Substitutions in a minibinder designed against a Clostridium acyltransferase

The target was an acyltransferase from Clostridium, with the sequence: MHRILEGITRCLRLVLKNVFLNKISGAYIVPERVRRVLYRLFGMKIGKARIKPNCFFEGNSLDKVKIMDGVFINYGCFFSCNADVTIGKNSTIGFQVCFCTSTHELGDEKQRAGKSIGTPIHIGTGVWIGARAIILPGVKIGHGAVIASGAIVSKDCLPNKVYAGVPAVIVKELK

The starting minibinder had the sequence: DDEEDEELKKEIDEDFDELEDLLVELKKEKKKGSPKAPKVLKKIQKKMKTIQEKINKLSDDGAEEYETLLFMMEIIVALVS

Backbone model:
């Protein structure tokens, strides 16, 4: 009796956690301040940042997501949270950007996606990431860099450069 | 008057920032079964009353958004409590 009741209570908490994290907190009608509070209650380390609706966070908690003051994250971004994602102060993230921290070891022809591994992503200060860019596992983006819309970033980005394309390469210097 | 409303809105925003911190603290203290949790809840209730009093001083423009925000915070307090 007591163990069964505890099991039901734990399952209810888990259901409520998943619903609040990805369905309610991301809803269009939730004010930005309420969304920020909900994310903080799920463990996100977030300063005075703005996160638009419809973002999705993979995993059971947000304690691997660190978002500093002045960050703006547009709607529909995806966070693979099996390793840390850190976004430095005053960075601007376009809509539907994907932060992929997870990949797989290369398996044989029977199953190419082998053992799951995660490596962190670090976005520096003052970075501008264009809409629908994909940031691959382990990438560090230096301060003041600009990532063009639609770019696939597979390697670290130097500060104060514009990167574009698939794979992303330097296309412009910034002062 | 518009300048007075903008200063009051700044104060209300600061109060909401403090309320956010208190809500996170309440959840933390409740999770570990701390005897501090009732005291944190009392601070939350006082802060929400302060916010409501300041909202009441605003002109009609802008007050509705703050009323909605406060109401949603009250729901969150109930859920965390």
């Amino acid at each position: 009796m007591h163990r069964i009741l505890e099991g039901i209570t734990r399952c209810l908490r888990l259901v409520l956690k998943n619903v609040f994290l990805n369905k309610i907190s991301g809803a269009y009608i939730v004010p930005e301040r309420v969304r920020r509070v909900l994310y903080r209650l799920f463990g996100m380390k977030i300063g005075k940042a703005r996160i638009k609706p419809n973002c999705f966070f993979e995993g059971n908690s947000l304690d691997k997501v660190k978002i500093m003051d002045g960050v703006f994250i547009n709607y529909g971004c995806f966070f693979s949270c099996n390793a840390d994602v850190t976004i430095g102060k005053n960075s601007t993230i376009g809509f539907q950007v994907c932060f992929c921290t997870s990949t797989h070891e290369l398996g044989d022809e029977k199953q190419r996606a082998g053992k799951s591994i995660g490596t962190p992503i670090h976005i520096g200060t003052g970075v501008w990431i264009g809409a629908r860019a994909i940031i691959l596992p382990g990438v560090k983006i230096g301060h003041g860099a600009v990532i063009a819309s639609g770019a696939i970033v597979s390697k670290d980005c130097l500060p104060n450069k514009v990167y574009a394309g698939v794979p992303a390469v330097i296309v412009k210097e910034l002062k | 008057d518009d300048e007075e409303d903008e200063e009051l809105k700044k104060e209300i925003d600061e109060d909401f920032d403090e309320l956010e911190d208190l809500l996170v603290e309440l959840k933390k203290e409740k999770k570990k079964g701390s005897p501090k949790a009732p005291k944190v809840l009392k601070k939350i209730q006082k802060k929400m009353k302060t916010i409501q009093e300041k909202i009441n001083k605003l002109s009609d423009d802008g007050a509705e958004e703050y009323e909605t925000l406060l109401f949603m915070m009250e729901i969150i307090v109930a859920l965390v409590s």

All structures and outcomes described here came from computation, and none was measured experimentally.

Round 1 changed the binder from D to N at position 17, E to N at 20, L to I at 23 and L to S at 79. On helix 1, D17 had formed salt bridges with target R33, R36 and K48, and E20 with R33, R36 and R40. The leucines had only grazed the target. The predicted effect was strongly negative, leaving the starting design as the parent. No reliable pose emerged, possibly because neutral amides complemented this basic patch poorly.

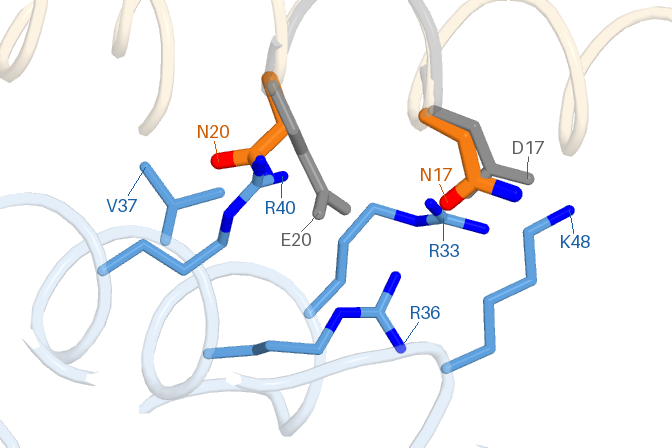
E to N at position 20 and D to N at 17 are overlaid on the parent's pose, with old side chains gray, new ones orange, and target R33, R36, V37, R40 and K48 blue. Dashes in these pictures mark polar contacts in a single prediction; the text goes by what most predictions agree on, which may be fewer bonds.

Round 2 paired L to I at position 23 with F to G at 71. L23 had brushed target V37 and L41, while F71, on helix 3, had no persistent contact. The predicted effect was positive, and this variant became the parent. I23 packed against target L41 and binder I76 gained contact with V37, although E20 lost its salt bridge to target R40 and K27 its hydrogen bond to the target L41 backbone. Better hydrophobic fit may have outweighed these losses, but neither substitution was isolated.

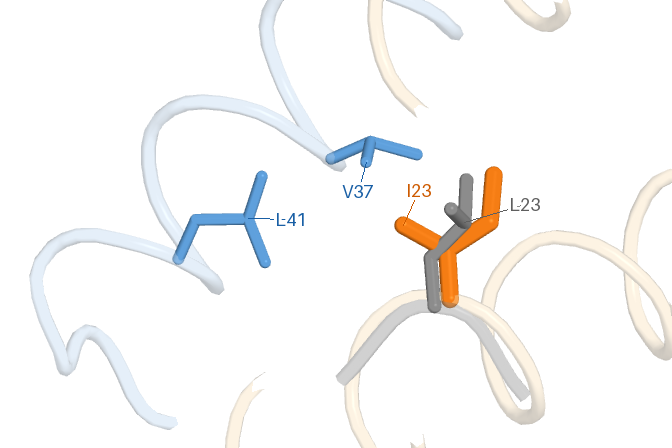
L to I at position 23 is shown with target V37 and L41.

Round 3 introduced E to Q at position 20 and I to T at 76. E20 had paired with target R33 and R36, and I76 had rested against target V37 and L38. The pair had a large negative predicted effect. The binder could not be placed with confidence, perhaps owing to the lost charge, a hydroxyl facing nonpolar residues, or both.

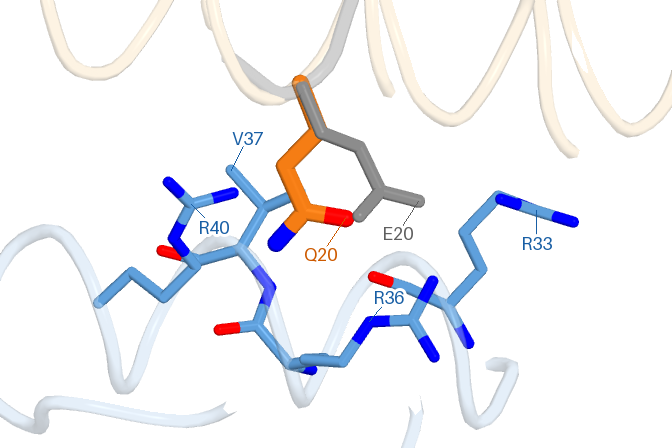
E to Q at position 20 is overlaid on the parent's pose beside target R33, R36, V37 and R40.

In round 4, F to N at position 16 and L to F at 69 replaced residues that had both lain against target R33. The predicted effect was strongly negative. N16 scarcely reached R33, whereas F69 contacted R33 and V34. Binder K27 regained its hydrogen bond, but M73 lost its packing with target R33, and I76 with target V37. Looser nonpolar packing around the arginine was a plausible cause.

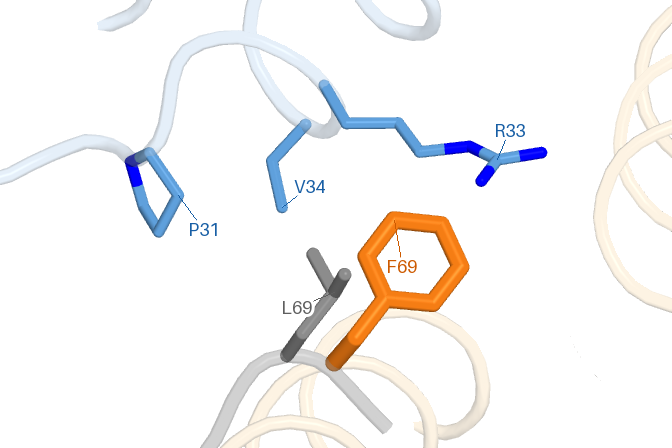
L to F at position 69 is shown with target P31, R33 and V34.

Round 5 combined E to F at position 20 with V to W at 24. Besides its salt bridges, E20 had touched target V37, and V24 had leaned on target R40. A large negative effect was predicted. There was no dependable pose, and the aromatic rings may have been too bulky for this face of helix 1.

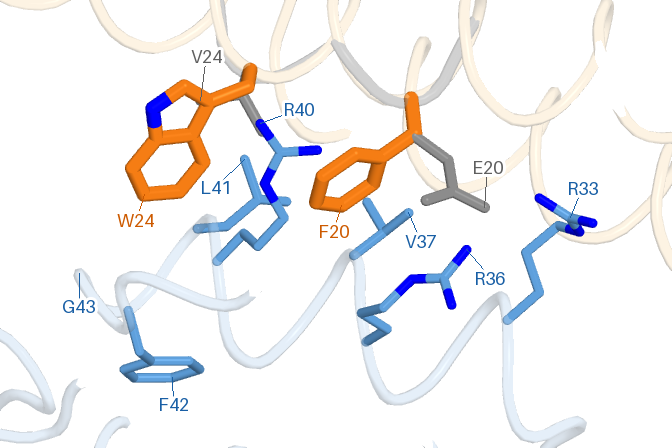
E to F at position 20 and V to W at 24 are overlaid on the parent's pose near target R33, R36, V37, R40 and L41.

Round 6 tested D to R at position 17 and E to K at 20, where the acids had between them engaged target R33, R36 and K48. The predicted effect was again strongly negative. No convincing complex was obtained, consistent with repulsion between the new positive charges and the basic target surface.

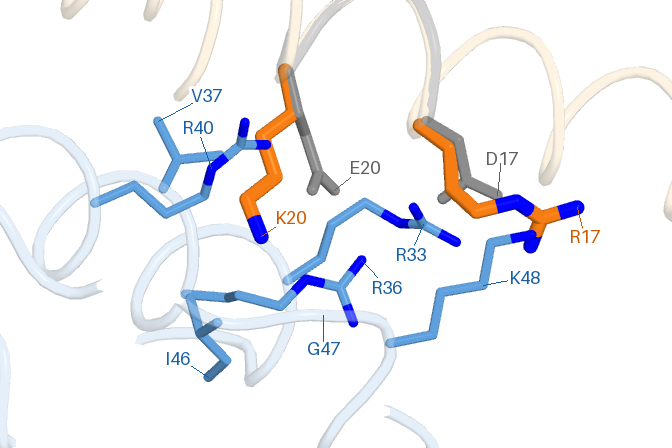
E to K at position 20 and D to R at 17 are overlaid on the parent's pose near target R33, R36, R40 and K48.

Round 7 altered helix 3 with L to E at position 69 and I to V at 76. L69 had packed against target R33, and I76 against target V37 and L38. With a positive predicted effect, both substitutions were carried forward. E69 formed a salt bridge with R33 and packed against it and target P31, while V76 retained L38. Binder E20 shifted from target R33 to R40, keeping its bridge to R36. The gain may have come from spreading acidic partners across the arginines, although the valine's share could not be separated.

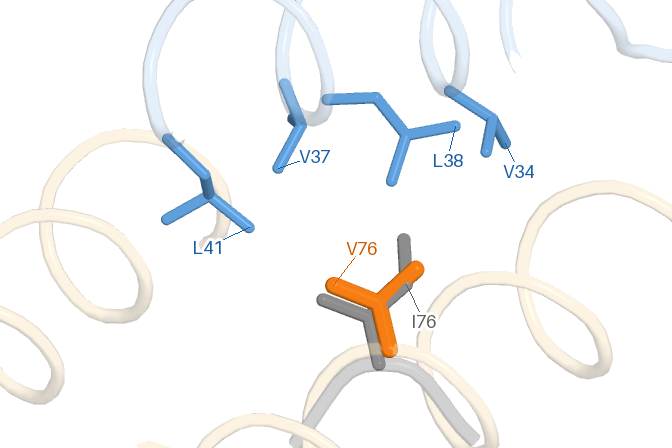
I to V at position 76 is shown with target V34, V37, L38 and L41.

Round 8 comprised D to Y at position 21, M to V at 72, M to A at 73 and L to F at 79. D21 had paired with target R40, the methionines had covered target P31, R33, V34 and V37, and L79 had met target F20. Their joint predicted effect was strongly negative. The pose was uncertain, but shorter side chains at 72 and 73 and the loss of an acid could each have contributed.

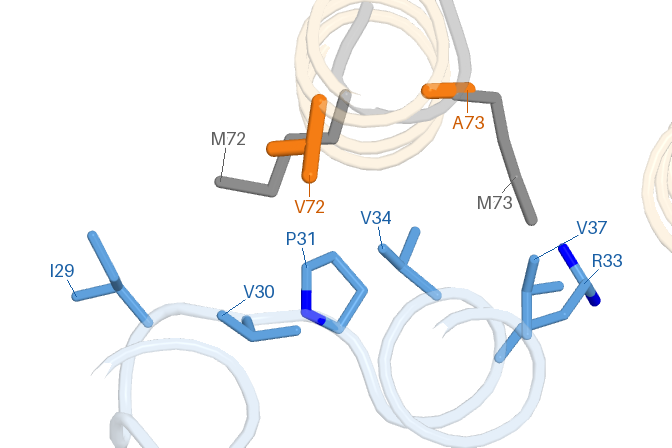
M to V at position 72 and M to A at 73 are shown with target P31, R33, V34 and V37.

In round 9, V to L at position 24 accompanied V to G at 76. The valines had contacted target R40 and L38, respectively. The predicted effect was negative and large. No trustworthy pose was found. Glycine may have left a gap over L38 or loosened helix 3, though the leucine could also have mattered.

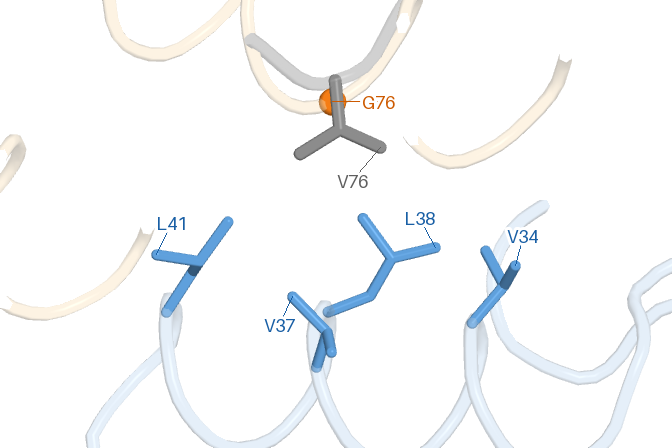
V to G at position 76 is shown with target V34, V37, L38 and L41.

Round 10 brought E to G at position 20, M to W at 73, V to I at 80 and S to A at 81. E20 had bridged target R36 and R40, M73 had lain across target R33, V34 and V37, and V80 had touched target L41. S81 had no lasting contact. The predicted effect was negative. W73 and I80 kept the same partners, but G20 only skimmed the target. Binder D17 lost its bridge to target R33, and M72 exchanged target V34 for I29. The tryptophan may have crowded its neighbour, but no single cause was established.

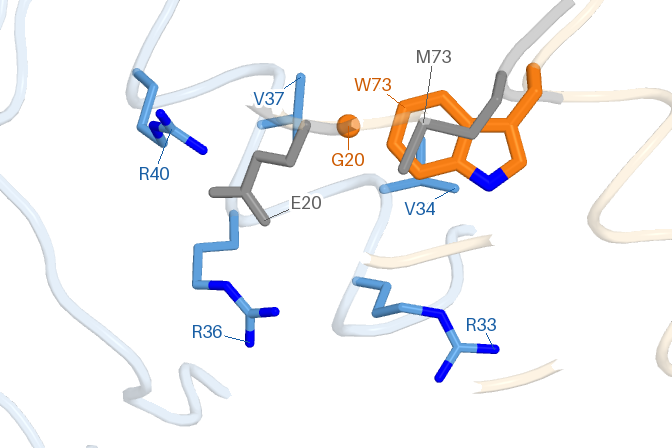
M to W at position 73 and E to G at 20 are shown with target R33, V34, R36, V37 and R40.

Round 11 made the substitutions D to E at position 17, T to S at 68, E to Q at 69 and L to Y at 79. D17 had bridged target R33, R36 and K48, and E69 had bridged R33. T68 had grazed target P31, and L79 had packed against target F20. A strongly negative effect was predicted. E17 held only K48, Q69 offered R33 a hydrogen bond in place of a salt bridge, and S68 and Y79 had no stable contact. A thinner charge network was a likely reason, and the contacts suggested that length mattered at position 17 as well as charge.

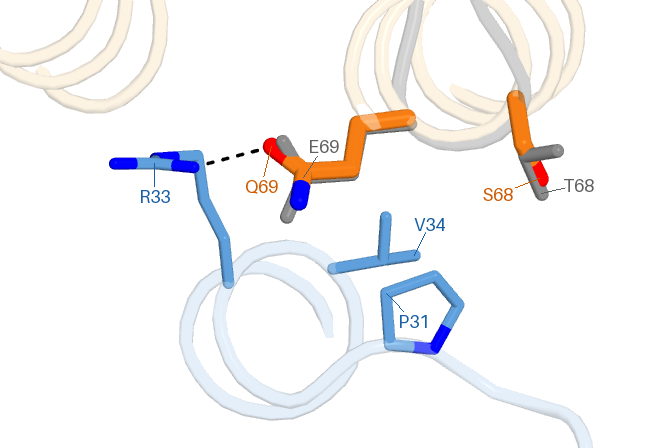
E to Q at position 69 and T to S at 68 are shown with target P31, R33 and V34.

Round 12 joined E to G at position 20 with S to E at 59. E20 had contacted target R36, V37 and R40, while S59 sat in a loop without a steady partner. The predicted effect was about neutral, and the parent was kept. The salt bridges of position 20 disappeared, as did that from binder D17 to target R33, while M72 gained target I29. E20 thus appeared dispensable in this parent, which pointed toward the other substitutions in round 10.

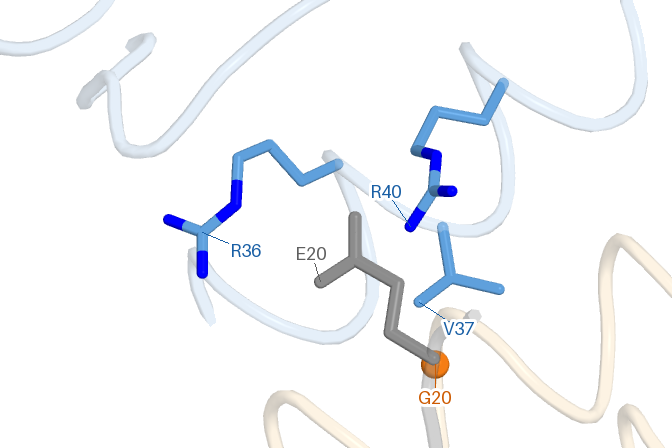
E to G at position 20 is shown with target R36, V37 and R40.

Round 13 used D to G at position 17 and E to H at 20, whose acids had together paired with target R33, R36, R40 and K48. The predicted effect was strongly negative. No reliable pose remained. Since removing E20 had just been tolerated, losing D17 was the likelier cause, although a poorly fitting histidine was not excluded.

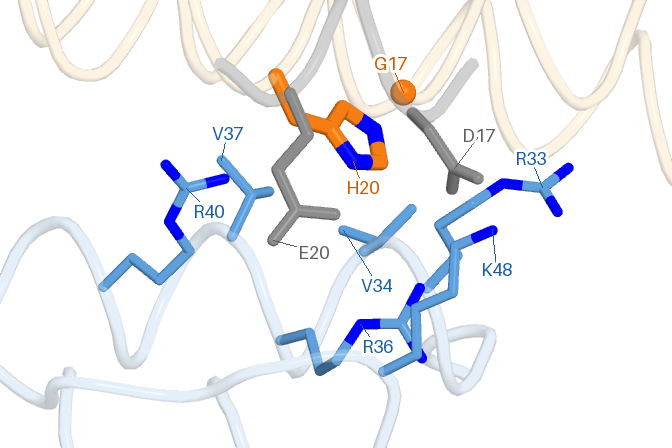
E to H at position 20 and D to G at 17 are overlaid on the parent's pose near target R33, R36, R40 and K48.

Round 14 combined K to G at position 27, K to A at 46, E to P at 64 and M to F at 72. K27 had touched target L41 and hydrogen-bonded to its backbone, and M72 had rested on target P31 and V34. K46 and E64 had no regular target contact. The predicted effect was positive, making this the new parent. F72 kept P31 and V34 and extended to I29 and V30 in the target loop. G27 hardly reached L41, and binder I23 lost its packing there. Broader coverage by the aromatic ring plausibly outweighed these losses, though it was not tested alone.

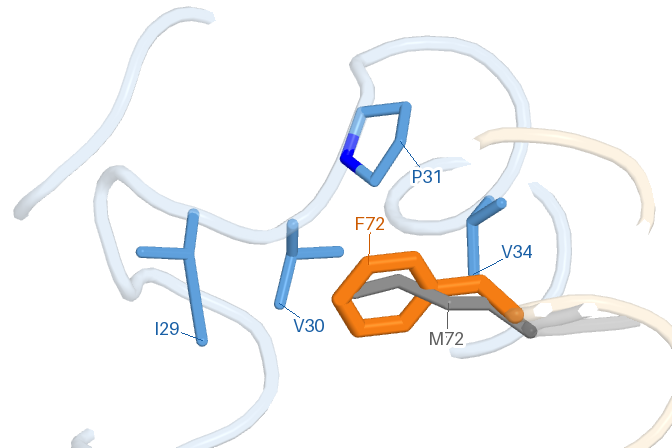
M to F at position 72 is shown with target I29, V30, P31 and V34.

Round 15 paired E to G at position 20 with K to Q at 43. E20 had bridged target R36 and R40, whereas K43, on helix 2, had no persistent contact. The predicted effect was essentially neutral, so the parent stood. G20 only brushed target V37 and R40, and binder E69 added packing against target R33. The remaining acids apparently sufficed.

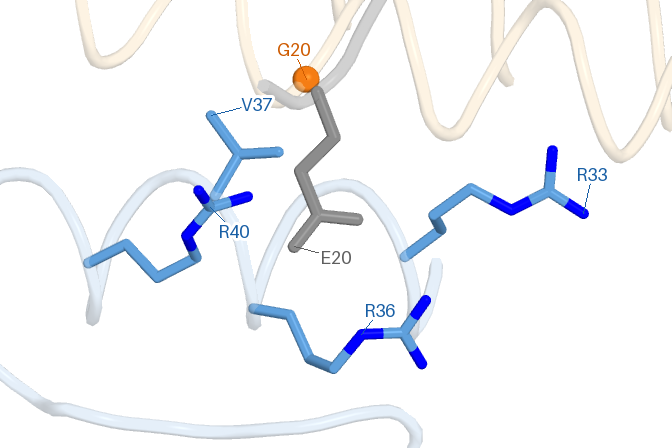
E to G at position 20 is shown with target R33, R36, V37 and R40.

The best design came from round 14, with a large positive predicted effect relative to the start. It carried I23, G27, A46, P64, E69, G71, F72 and V76, in the sequence: DDEEDEELKKEIDEDFDELEDLIVELGKEKKKGSPKAPKVLKKIQAKMKTIQEKINKLSDDGAPEYETELGFMEIVVALVS

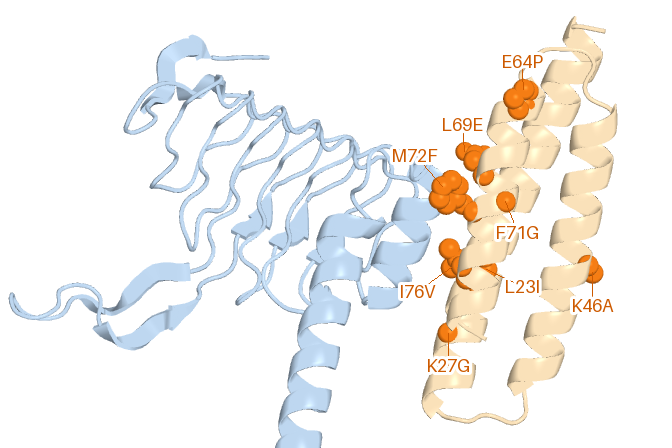
The whole final complex is shown with the target pale blue, the binder pale orange and side chains that differ from the start as orange spheres.

Overall, the predictions favored acids facing the target's basic patch and hydrophobic side chains covering the surface beside it. Binder D13 and E69 paired with target R33, D17 with target R33, R36 and K48, and D21 with target R40. Every variant lacking aspartate at 17 fared much worse, though each carried other substitutions. Binder E20 bridged target R36 and R40, yet glycine could be tolerated there in parents containing E69.

For packing, the predictions favored binder F16 against target R33, an aromatic ring at 72 over target I29, V30, P31 and V34, and methionine at 73 across target R33, V34 and V37. Aliphatic binder residues I23, V24, V76, L79 and V80 met target V37, R40, L38, F20 and L41, respectively. Judging from combined substitutions, the changes to avoid were neutralizing or reversing several acids at once, placing bulky rings at 20 and 24, making 16 or 76 polar, shortening 72 and 73, and removing the side chain at 76.